Substitutions in a minibinder against a fumarylacetoacetase-like protein

We began with a 64-residue helical minibinder that had no well-defined place on its target, a fumarylacetoacetase-like C-terminal domain-containing protein. Every structure and every change in binding described here was computed, and none was checked by measurement.

The target sequence: MSNPSEAEVIQLLADAQRAGGKPTVDPAKLAHLNLDAAYRVSLGQQDLFGEKVALYKTAVRTDGSPGVASPIWASRVGQSGPEYVFPAHLDVKGLEFEVGVVLSQDIEGHDDLDEDAIEAAVDHYFLGIEVVGTRLAPTANGEKPSPAQSLADHNSALGYVFGGRYTKGRDVSGMKVTLEIDGKEIDRKPAVPGCGTVLASVVAYAKAQHPGLPLKAGTVITTGALSGCVLLPEGAKGLVVGRLGDEEPVKFTLQ

The starting binder: MSDEESKKYAQYSLDYLKKNPDATKDEIIKLVNHPYMSNGEKQELYDSGKLSPKYKRFLWLFFI

Folding the sequences together gives this model.
């Protein structure tokens, strides 16, 4: 049996996106992708629907893989407030509380880039909640997707809710993340950036920058979870409230 | 939460799942969302080889 073409893989993922981002695509259909192909598959989905990118999700693994970025589509983002209702047809699996950045200048990829260089290019930091879902079905053995499989699926990004400005920059030390739905606590953990530091994934992506997701002045990036992915209980709905310490909360309605 | 509390809770979670092979998805989610389950301990639990495929299929989104 021959491998699906990239166009066929794009269509499979796009069909899942149209069905609400449900986990219906067998990851074996993506097992032949390398990272370059995974970026083409990732970006090909939005072109098919005419979607626009609102922000990037950056990530880096500990296994030596390069830093990567995935688009989050403008139709799936909102601003903090109880009046923002996340689209009810989308299959939400989890929530991640994050720090993000807006860039003030273009960043060129160099091996010598460090966090100080990235911070010098930040206009401001903000808080937000990444809404997590996947188009990939779980494997029979529960094996993780490869970096390329994950990247093709936007690294499980589904949507995003922007909160307020965060004035402590890349410093989250001593703070806790809390998440609740309709007043019931679903997460309370120390803030620990999943990639080591707040900016680690941005540095890693900047060094491996893909031309389809360039780092330019005005680019908006969410940098990774501070308390990991909080999986939602079956049928979870209601007012989501996320907090980092005493900062202004990030709120939205999950229906 | 100390590293000791987190490691203790991870071991408790393994013991619980071993004793409760019919644990529901919601029960498993409560274990891994618990405040004492650090992200490091979730990763070790997932990678340990001690979880059945059933539980790994529920939990793989933690690690993407």
């Amino acid at each position: 049996m021959s491998n699906p073409s990239e166009a066929e893989v794009i269509q499979l993922l796009a069909d899942a996106q149209r069905a609400g981002g449900k986990p219906t695509v067998d990851p074996a259909k993506l097992a032949h992708l390398n990272l370059d192909a995974a970026y083409r598959v990732s970006l090909g989905q939005q072109d098919l629907f005419g979607e626009k990118v609102a922000l990037y999700k950056t990530a880096v693994r500990t296994d030596g893989s390069p830093g990567v970025a995935s688009p989050i589509w403008a139709s799936r983002v909102g601003q903090s407030g109880p009046e923002y209702v996340f689209p009810a047809h989308l299959d939400v699996k989890g929530l991640e509380f994050e720090v993000g950045v807006v860039l003030s200048q273009d960043i060129e990829g160099h091996d010598d880039l460090d966090e100080d260089a990235i911070e010098a290019a930040v206009d401001h930091y903000f808080l937000g909640i990444e809404v997590v879902g996947t188009r990939l079905a779980p494997t029979a053995n529960g094996e993780k997707p490869s970096p390329a499989q994950s990247l093709a699926d936007h690294n499980s990004a589904l949507g995003y809710v922007f909160g307020g400005r965060y004035t402590k920059g890349r410093d989250v030390s001593g703070m806790k993340v809390t998440l609740e739905i309709d007043g019931k606590e679903i997460d309370r953990k120390p803030a620990v950036p999943g990639c080591g530091t707040v900016l680690a994934s941005v540095v890693a992506y900047a060094k491996a920058q893909h031309p389809g997701l360039p780092l330019k002045a005005g680019t908006v990036i969410t940098t990774g979870a501070l308390s990991g992915c909080v999986l939602l209980p079956e049928g979870a709905k209601g007012l989501v409230v996320g907090r980092l310490g005493d900062e202004e909360p990030v709120k939205f309605t999950l229906q | 939460m100390s590293d000791e509390e987190s490691k203790k809770y991870a071991q408790y979670s393994l013991d619980y799942l071993k004793k409760n092979p019919d644990a529901t998805k919601d029960e498993i989610i409560k274990l891994v969302n618990h405040p004492y389950m650090s992200n490091g301990e979730k990763q070790e639990l997932y990678d340990s080889g001690k979880l059945s495929p059933k539980y790994k299929r529920f939990l793989w989104l933690f690690f993407i």

Each mutant was built on the best design so far, the current lead, and compared with it. Substitutions were always in the binder.

1. Taken as a set, K18→E, E41→G and K42→R were predicted to tighten binding relative to the start. The binder now settled into a defined position. R42, on helix 3, hydrogen-bonded to the backbone of target C229, despite lying near the similarly charged target K189. E18 on helix 1 and G41 on helix 3 made no lasting contact. The credit could not be divided, and all three went forward in the current lead.

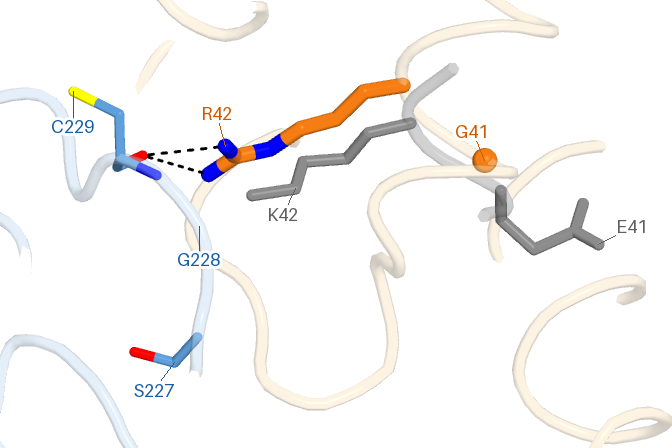
K42→R and E41→G with target S227, G228 and C229; in the close-ups, old side chains are gray, new ones orange and target residues blue. Only one of the repeated predictions is pictured each time, with dashes for its possible hydrogen bonds; the description keeps to bonds found in a majority of the models.

2. Computed against the current lead, Y46→L came out negative for binding. The tyrosine, on helix 3, had rested against target K144 and hydrogen-bonded to the backbone of G142 and K144. Leucine is shorter and has no hydroxyl, which may explain why the binder lost its defined position. Y46 stayed.

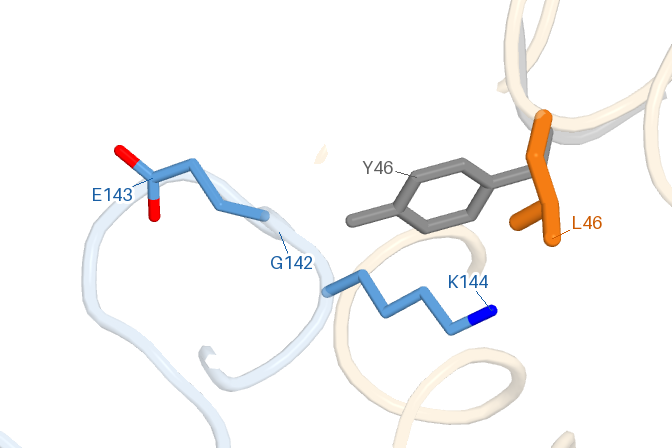
Y46→L with target G142, E143 and K144.

3. With R42→L, binding dropped, according to the model. The helix 3 arginine had hydrogen-bonded to the backbone of target C229, which a leucine side chain cannot do, and the mutant could not be placed reliably. Removing a positive charge near target K189 apparently did not compensate, and R42 was retained.

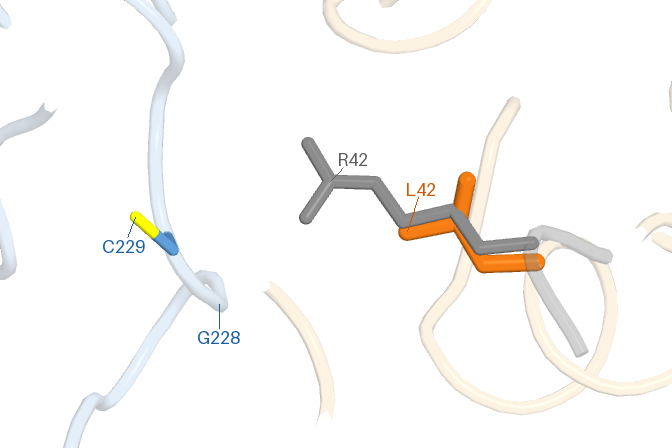
R42→L with target G228 and C229.

4. Given K25→Q, S52→P and I64→V, the binder was expected to bind less strongly. On helix 2, Q25 gave up the lysine's salt bridge to target E234. Loop position 52 stayed out of contact, while the terminal V64 settled against target S156, which isoleucine had only grazed. Elsewhere, W60 met target T134, but Q43 lost its hydrogen bond to target K144, and R57 left target A140 and G142. No single substitution could be blamed, and the set was dropped.

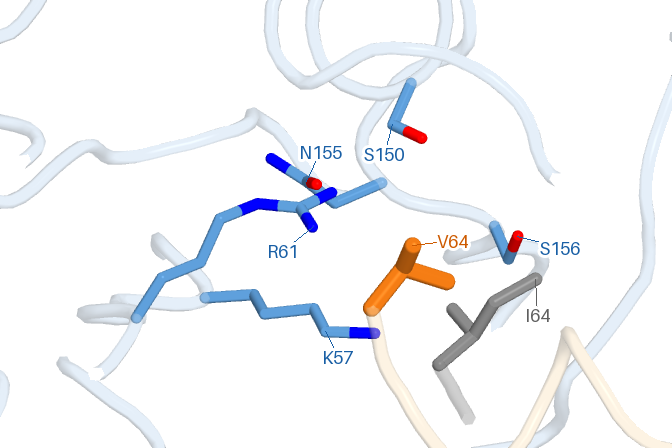
I64→V with target K57, N155 and S156.

5. For I29→L, N39→E and L61→A, the prediction was a large loss of affinity. I29 on helix 2 had leaned on target L231, N39 on helix 3 had brushed target G228, and L61 on helix 4 had lain against target K93 and T134. The mutant had no settled position and was discarded. Reshaping and shrinking hydrophobic side chains may have loosened the fit, though the added charge could also have mattered.

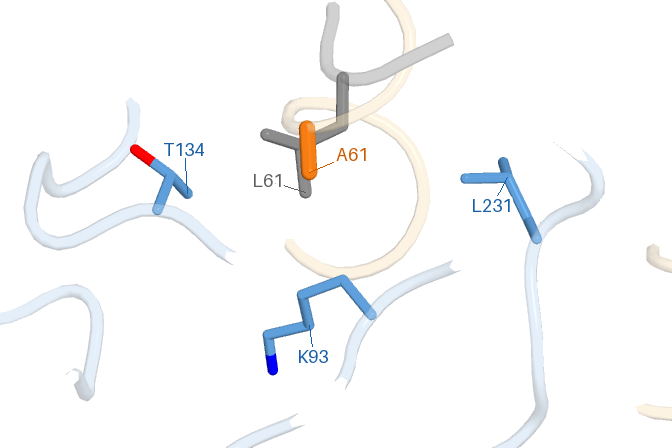
L61→A with target K93, T134 and L231.

6. Taken together, N33→Q, L61→F and I64→F gave a mutant predicted to bind far less tightly than the current lead. N33, on helix 2, had hydrogen-bonded to the backbone of target L231 and, through its own backbone, to target K189. Glutamine's extra length may have spoiled that geometry, or the new rings near the C-terminus may have fitted poorly together. No dependable complex emerged to settle the question, and none was kept.

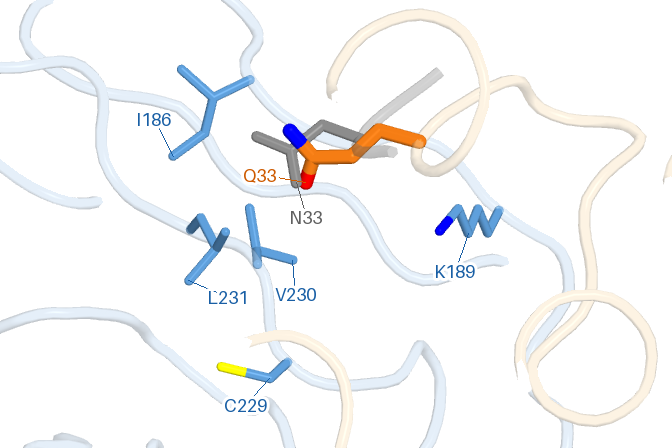
N33→Q with target K189, V230 and L231.

7. The computed comparison for K7→E, E44→A and W60→L was strongly negative for binding. Neither K7 on helix 1 nor E44 on helix 3 had held the target, whereas W60 on helix 4 had nestled among target L136, P138, K144 and P145. Losing that broad ring was a plausible, though unisolated, reason that the binder no longer found a clear position. The current lead stood.

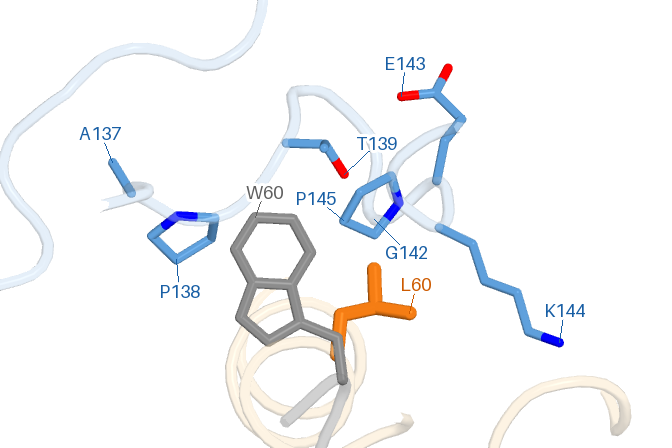
W60→L with target P138, K144 and P145.

8. When S13→V and I64→V were tried, modelled binding rose. Position 13, on helix 1, had no lasting contact before or after. At the C-terminus, valine rested against target P145, whereas isoleucine had only skimmed target N155 and S156. R42 drew away from target K189 and lost its hydrogen bond to C229, and Q43 lost its bond to target K144. Either substitution might have supplied the gain, and both entered the current lead.

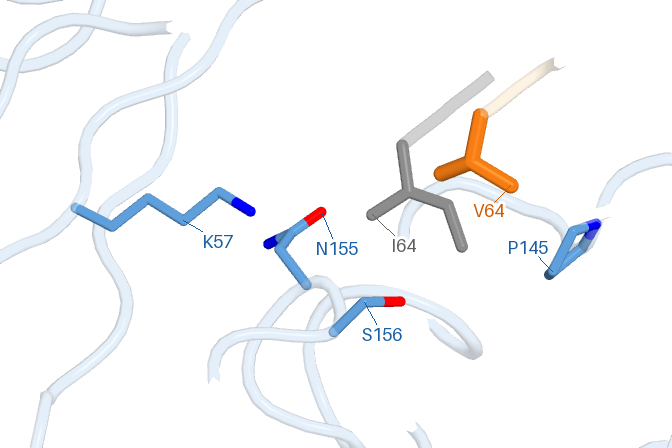
I64→V with target P145, N155 and S156.

9. Altered by R57→Y, the binder was expected to bind less strongly. The helix 4 arginine had hydrogen-bonded to the backbone of target P138 and T139 and lain against P138 and A140. Tyrosine kept only the packing against P138, and W60 slipped off target L136 and P138, although I29 gained target L232. A flexible hydrogen-bond donor seemed to suit this target loop better than a rigid ring, and R57 remained.

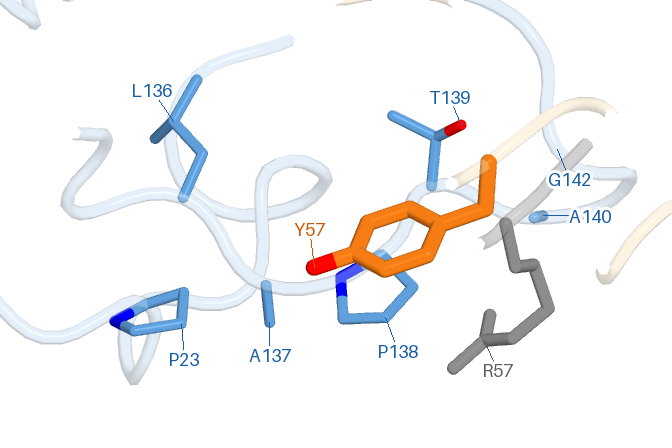
R57→Y with target P138, T139 and A140.

10. For K19→E with W60→A, the predicted outcome was a steep loss of affinity. Position 19, on helix 1, stayed off the interface. The tryptophan had covered target T134, L136, A137, P138 and P145, while alanine merely brushed G142, E143 and P145. R57 also lost its hydrogen bond to target T139. Uncovering that largely nonpolar patch was the likelier cause, and the pair was rejected.

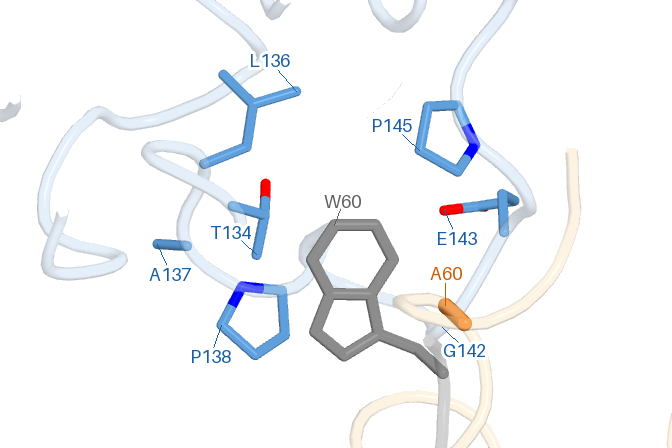
W60→A with target T134, L136, P138 and P145.

11. Taken alone, F63→Y was predicted to make binding far weaker. On helix 4, tyrosine pressed against target K144, which phenylalanine had scarcely reached. R42 regained its hydrogen bond to target C229 and its proximity to K189, L61 gained target L231, and P35 lost target R188. These contacts did not explain so large a penalty for one hydroxyl. F63 was kept.

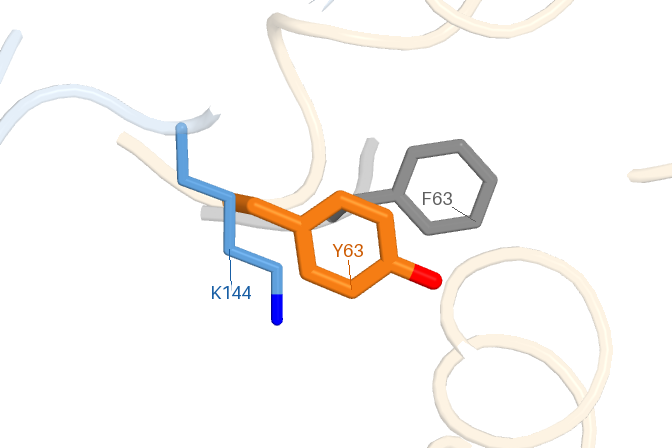
F63→Y with target K144.

12. Computed against the current lead, R42→L, R57→T and L61→Y were sharply negative for binding. R42 had only grazed target S227 and G228 here, but R57 had bonded to the target backbone at P138 and T139, and L61 had sat against target K93 and T134. Threonine may have been too short to replace arginine, though its share was not isolated. The mutant lacked a reliable placement and was set aside.

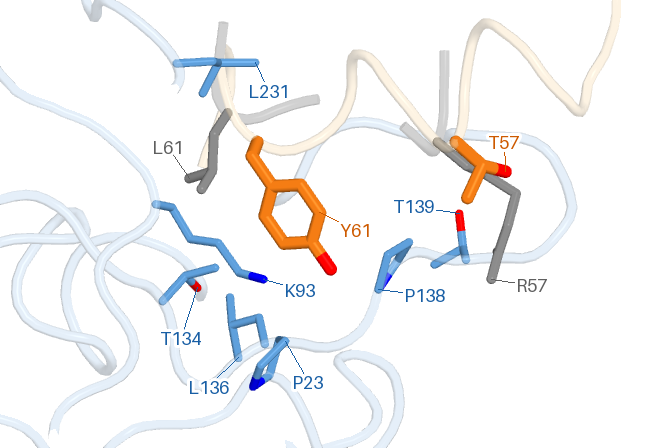
L61→Y and R57→T with target K93, T134, P138 and T139.

13. With K30→E, E44→A and S52→P, binding rose in the model. None of these positions, on helix 2, on helix 3 and in a loop respectively, held the target before or after. Yet D26 now met target P233 and I29 met target L232, while K25 neared the like-charged target K93 and W60 left target L136 and P138. The benefit was presumably indirect, perhaps a shift in how the helices sat. All three joined the current lead.

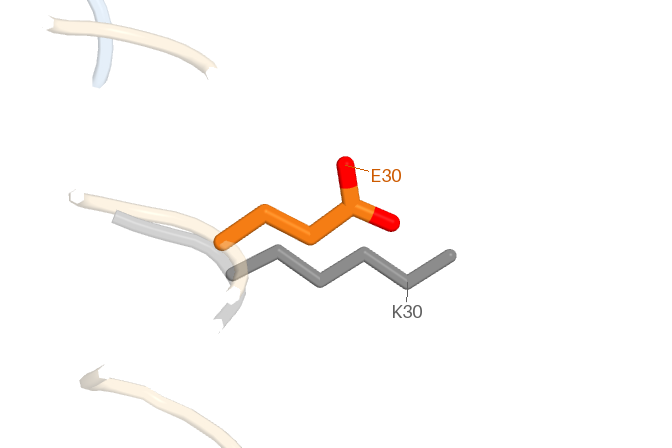
K30→E, with no target residue near enough to be drawn.

14. Carrying K25→Q, the binder was expected to bind about as strongly as before. Glutamine gave up the salt bridge to target E234 but also removed a positive charge near target K93, so lost attraction and relieved repulsion may have cancelled. R57 also lost its hydrogen bond to target T139. The current lead kept K25.

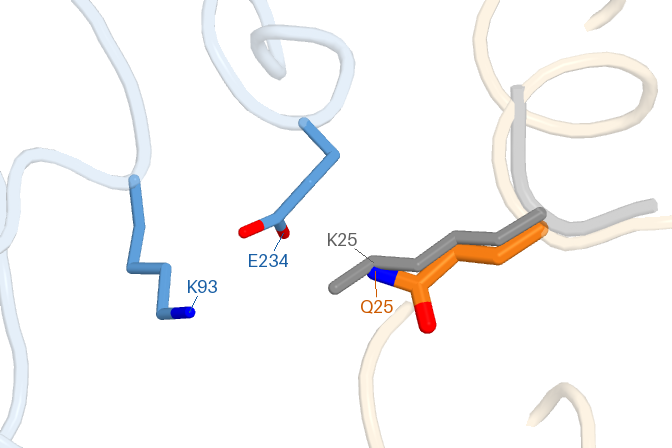
K25→Q with target K93 and E234.

15. For W60→Q with L61→F, the prediction was essentially no change in affinity. Helix 4 nevertheless rearranged its contacts. Q60 hydrogen-bonded to target T139 and E143, while F61 left the leucine's partners, target K93 and L231, for P27, T134, L136, A137, P138 and P145. Binder F62 picked up target K93 and V132, while D26, R57 and V64 each lost a contact. Phenylalanine seemed to take over the tryptophan's job of covering T134 and P145. The pair was not adopted.

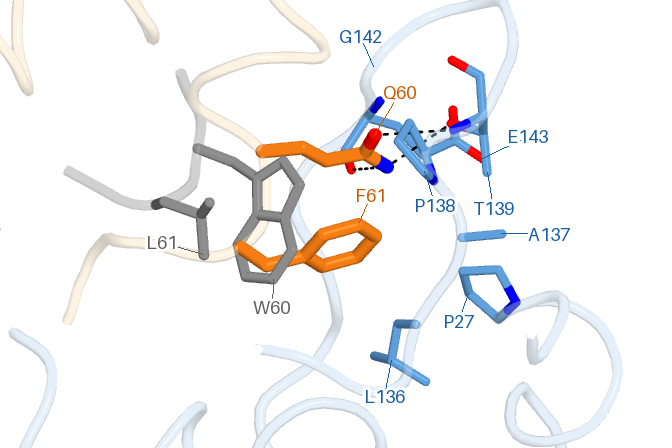
L61→F and W60→Q, with the old binder laid onto the new pose, beside target L136, P138, T139 and E143.

16. As a group, K25→N, N33→F and P35→Q were predicted to loosen binding greatly. K25 had paired with target E234, N33 had hydrogen-bonded to target K189 and L231, and loop residue P35 had lightly touched target R188 and K189. The mutant found no clear position and was dropped. Since removing K25 alone had been tolerated, suspicion fell on the bulky, nonpolar F33 or the loss of proline's stiffness.

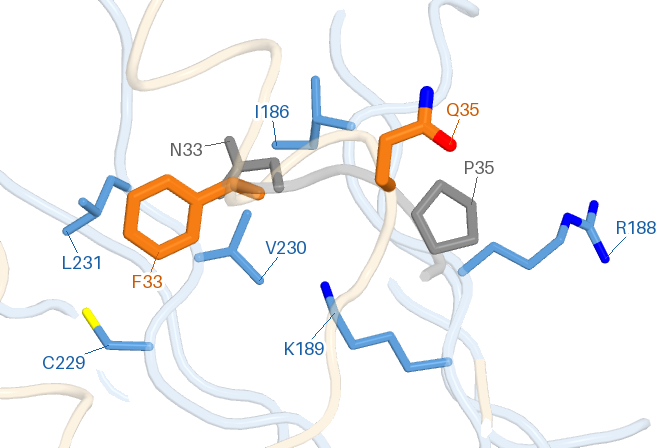
N33→F and P35→Q, with the mutant laid onto the earlier design's pose, beside target R188, K189 and L231.

17. The computed effect of V64→I was negative for binding. Valine had fitted against target V132, S156 and C229, with its backbone hydrogen-bonded to target K57. Isoleucine kept only S156. Further off, P53 lost target N141, and binder R57 exchanged target P138 for A140. This reversal isolated position 64 and suggested that an extra carbon kept the terminus from seating fully. V64 stayed.

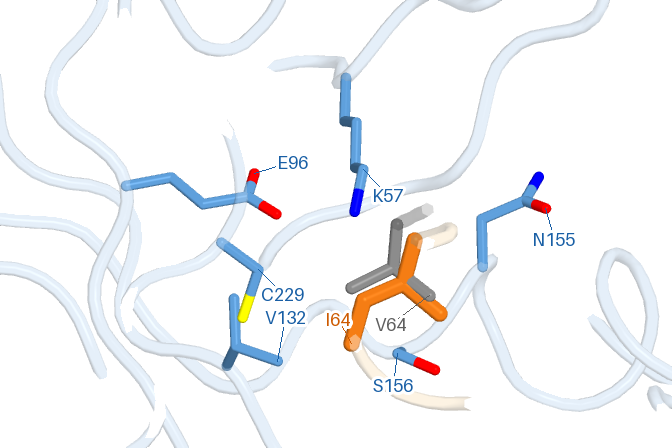
V64→I with target K57, V132, S156 and C229.

18. When I28→V was tried, binding rose, according to the model. Neither residue at this helix 2 position made lasting contact with the target, so the contacts offered no explanation. The smaller side chain might have adjusted packing within the binder, next to the interface residue I29. The substitution was carried forward.

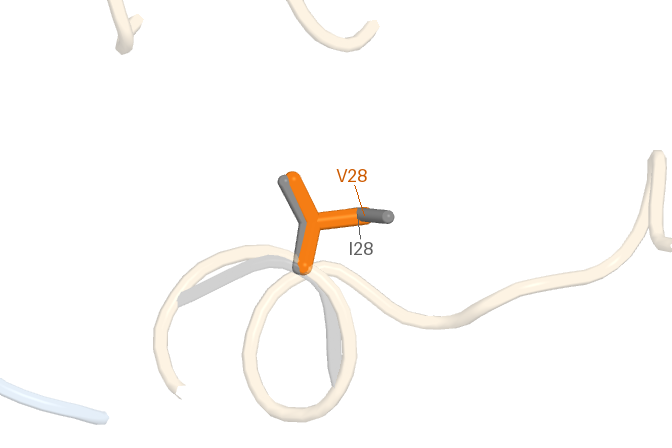
I28→V, with no target residue near enough to be drawn.

That mutant was the best design overall, with a confidently modelled interface and far better predicted binding than the start. It carried S13→V, K18→E, I28→V, K30→E, E41→G, K42→R, E44→A, S52→P and I64→V.

The final binder: MSDEESKKYAQYVLDYLEKNPDATKDEVIELVNHPYMSNGGRQALYDSGKLPPKYKRFLWLFFV

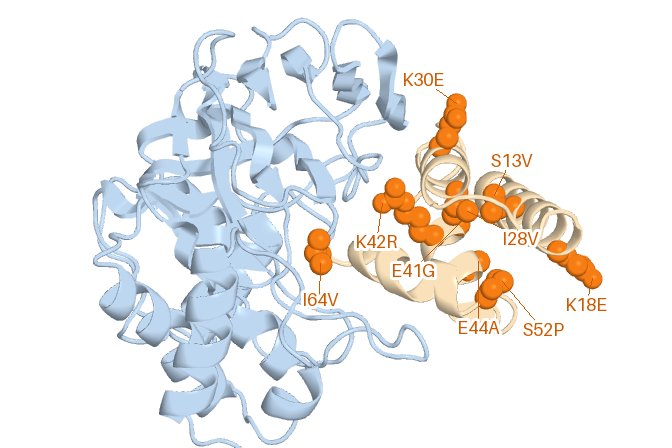
The whole final complex, with the target pale blue, the binder pale orange and side chains that differ from the start as orange spheres.

So what did this target want? Along binder helix 4 and the terminus, the predictions favored hydrophobic cover: W60 against target T134, K144 and P145, L61 and F62 against target L231, phenylalanine rather than tyrosine at 63, and valine rather than isoleucine at 64. The only replacement of W60 without a predicted cost came with a ring at 61 that covered the same patch.

Around that core, they favored side chains able to hydrogen-bond to the target's backbone: R42 to target C229, Y46 to target G142 and K144, and R57 to target T139. On helix 2, hydrophobic I29 and small, polar N33 both engaged target L231, though these were only ever changed alongside other residues. The salt bridge from K25 appeared dispensable.

The predictions argued against leucine at 42 or 46, tyrosine at 57, and shrinking 60 with nothing to fill its place. Most retained substitutions lay outside direct contact, so the favored designs preserved these interface residues while varying the scaffold behind them.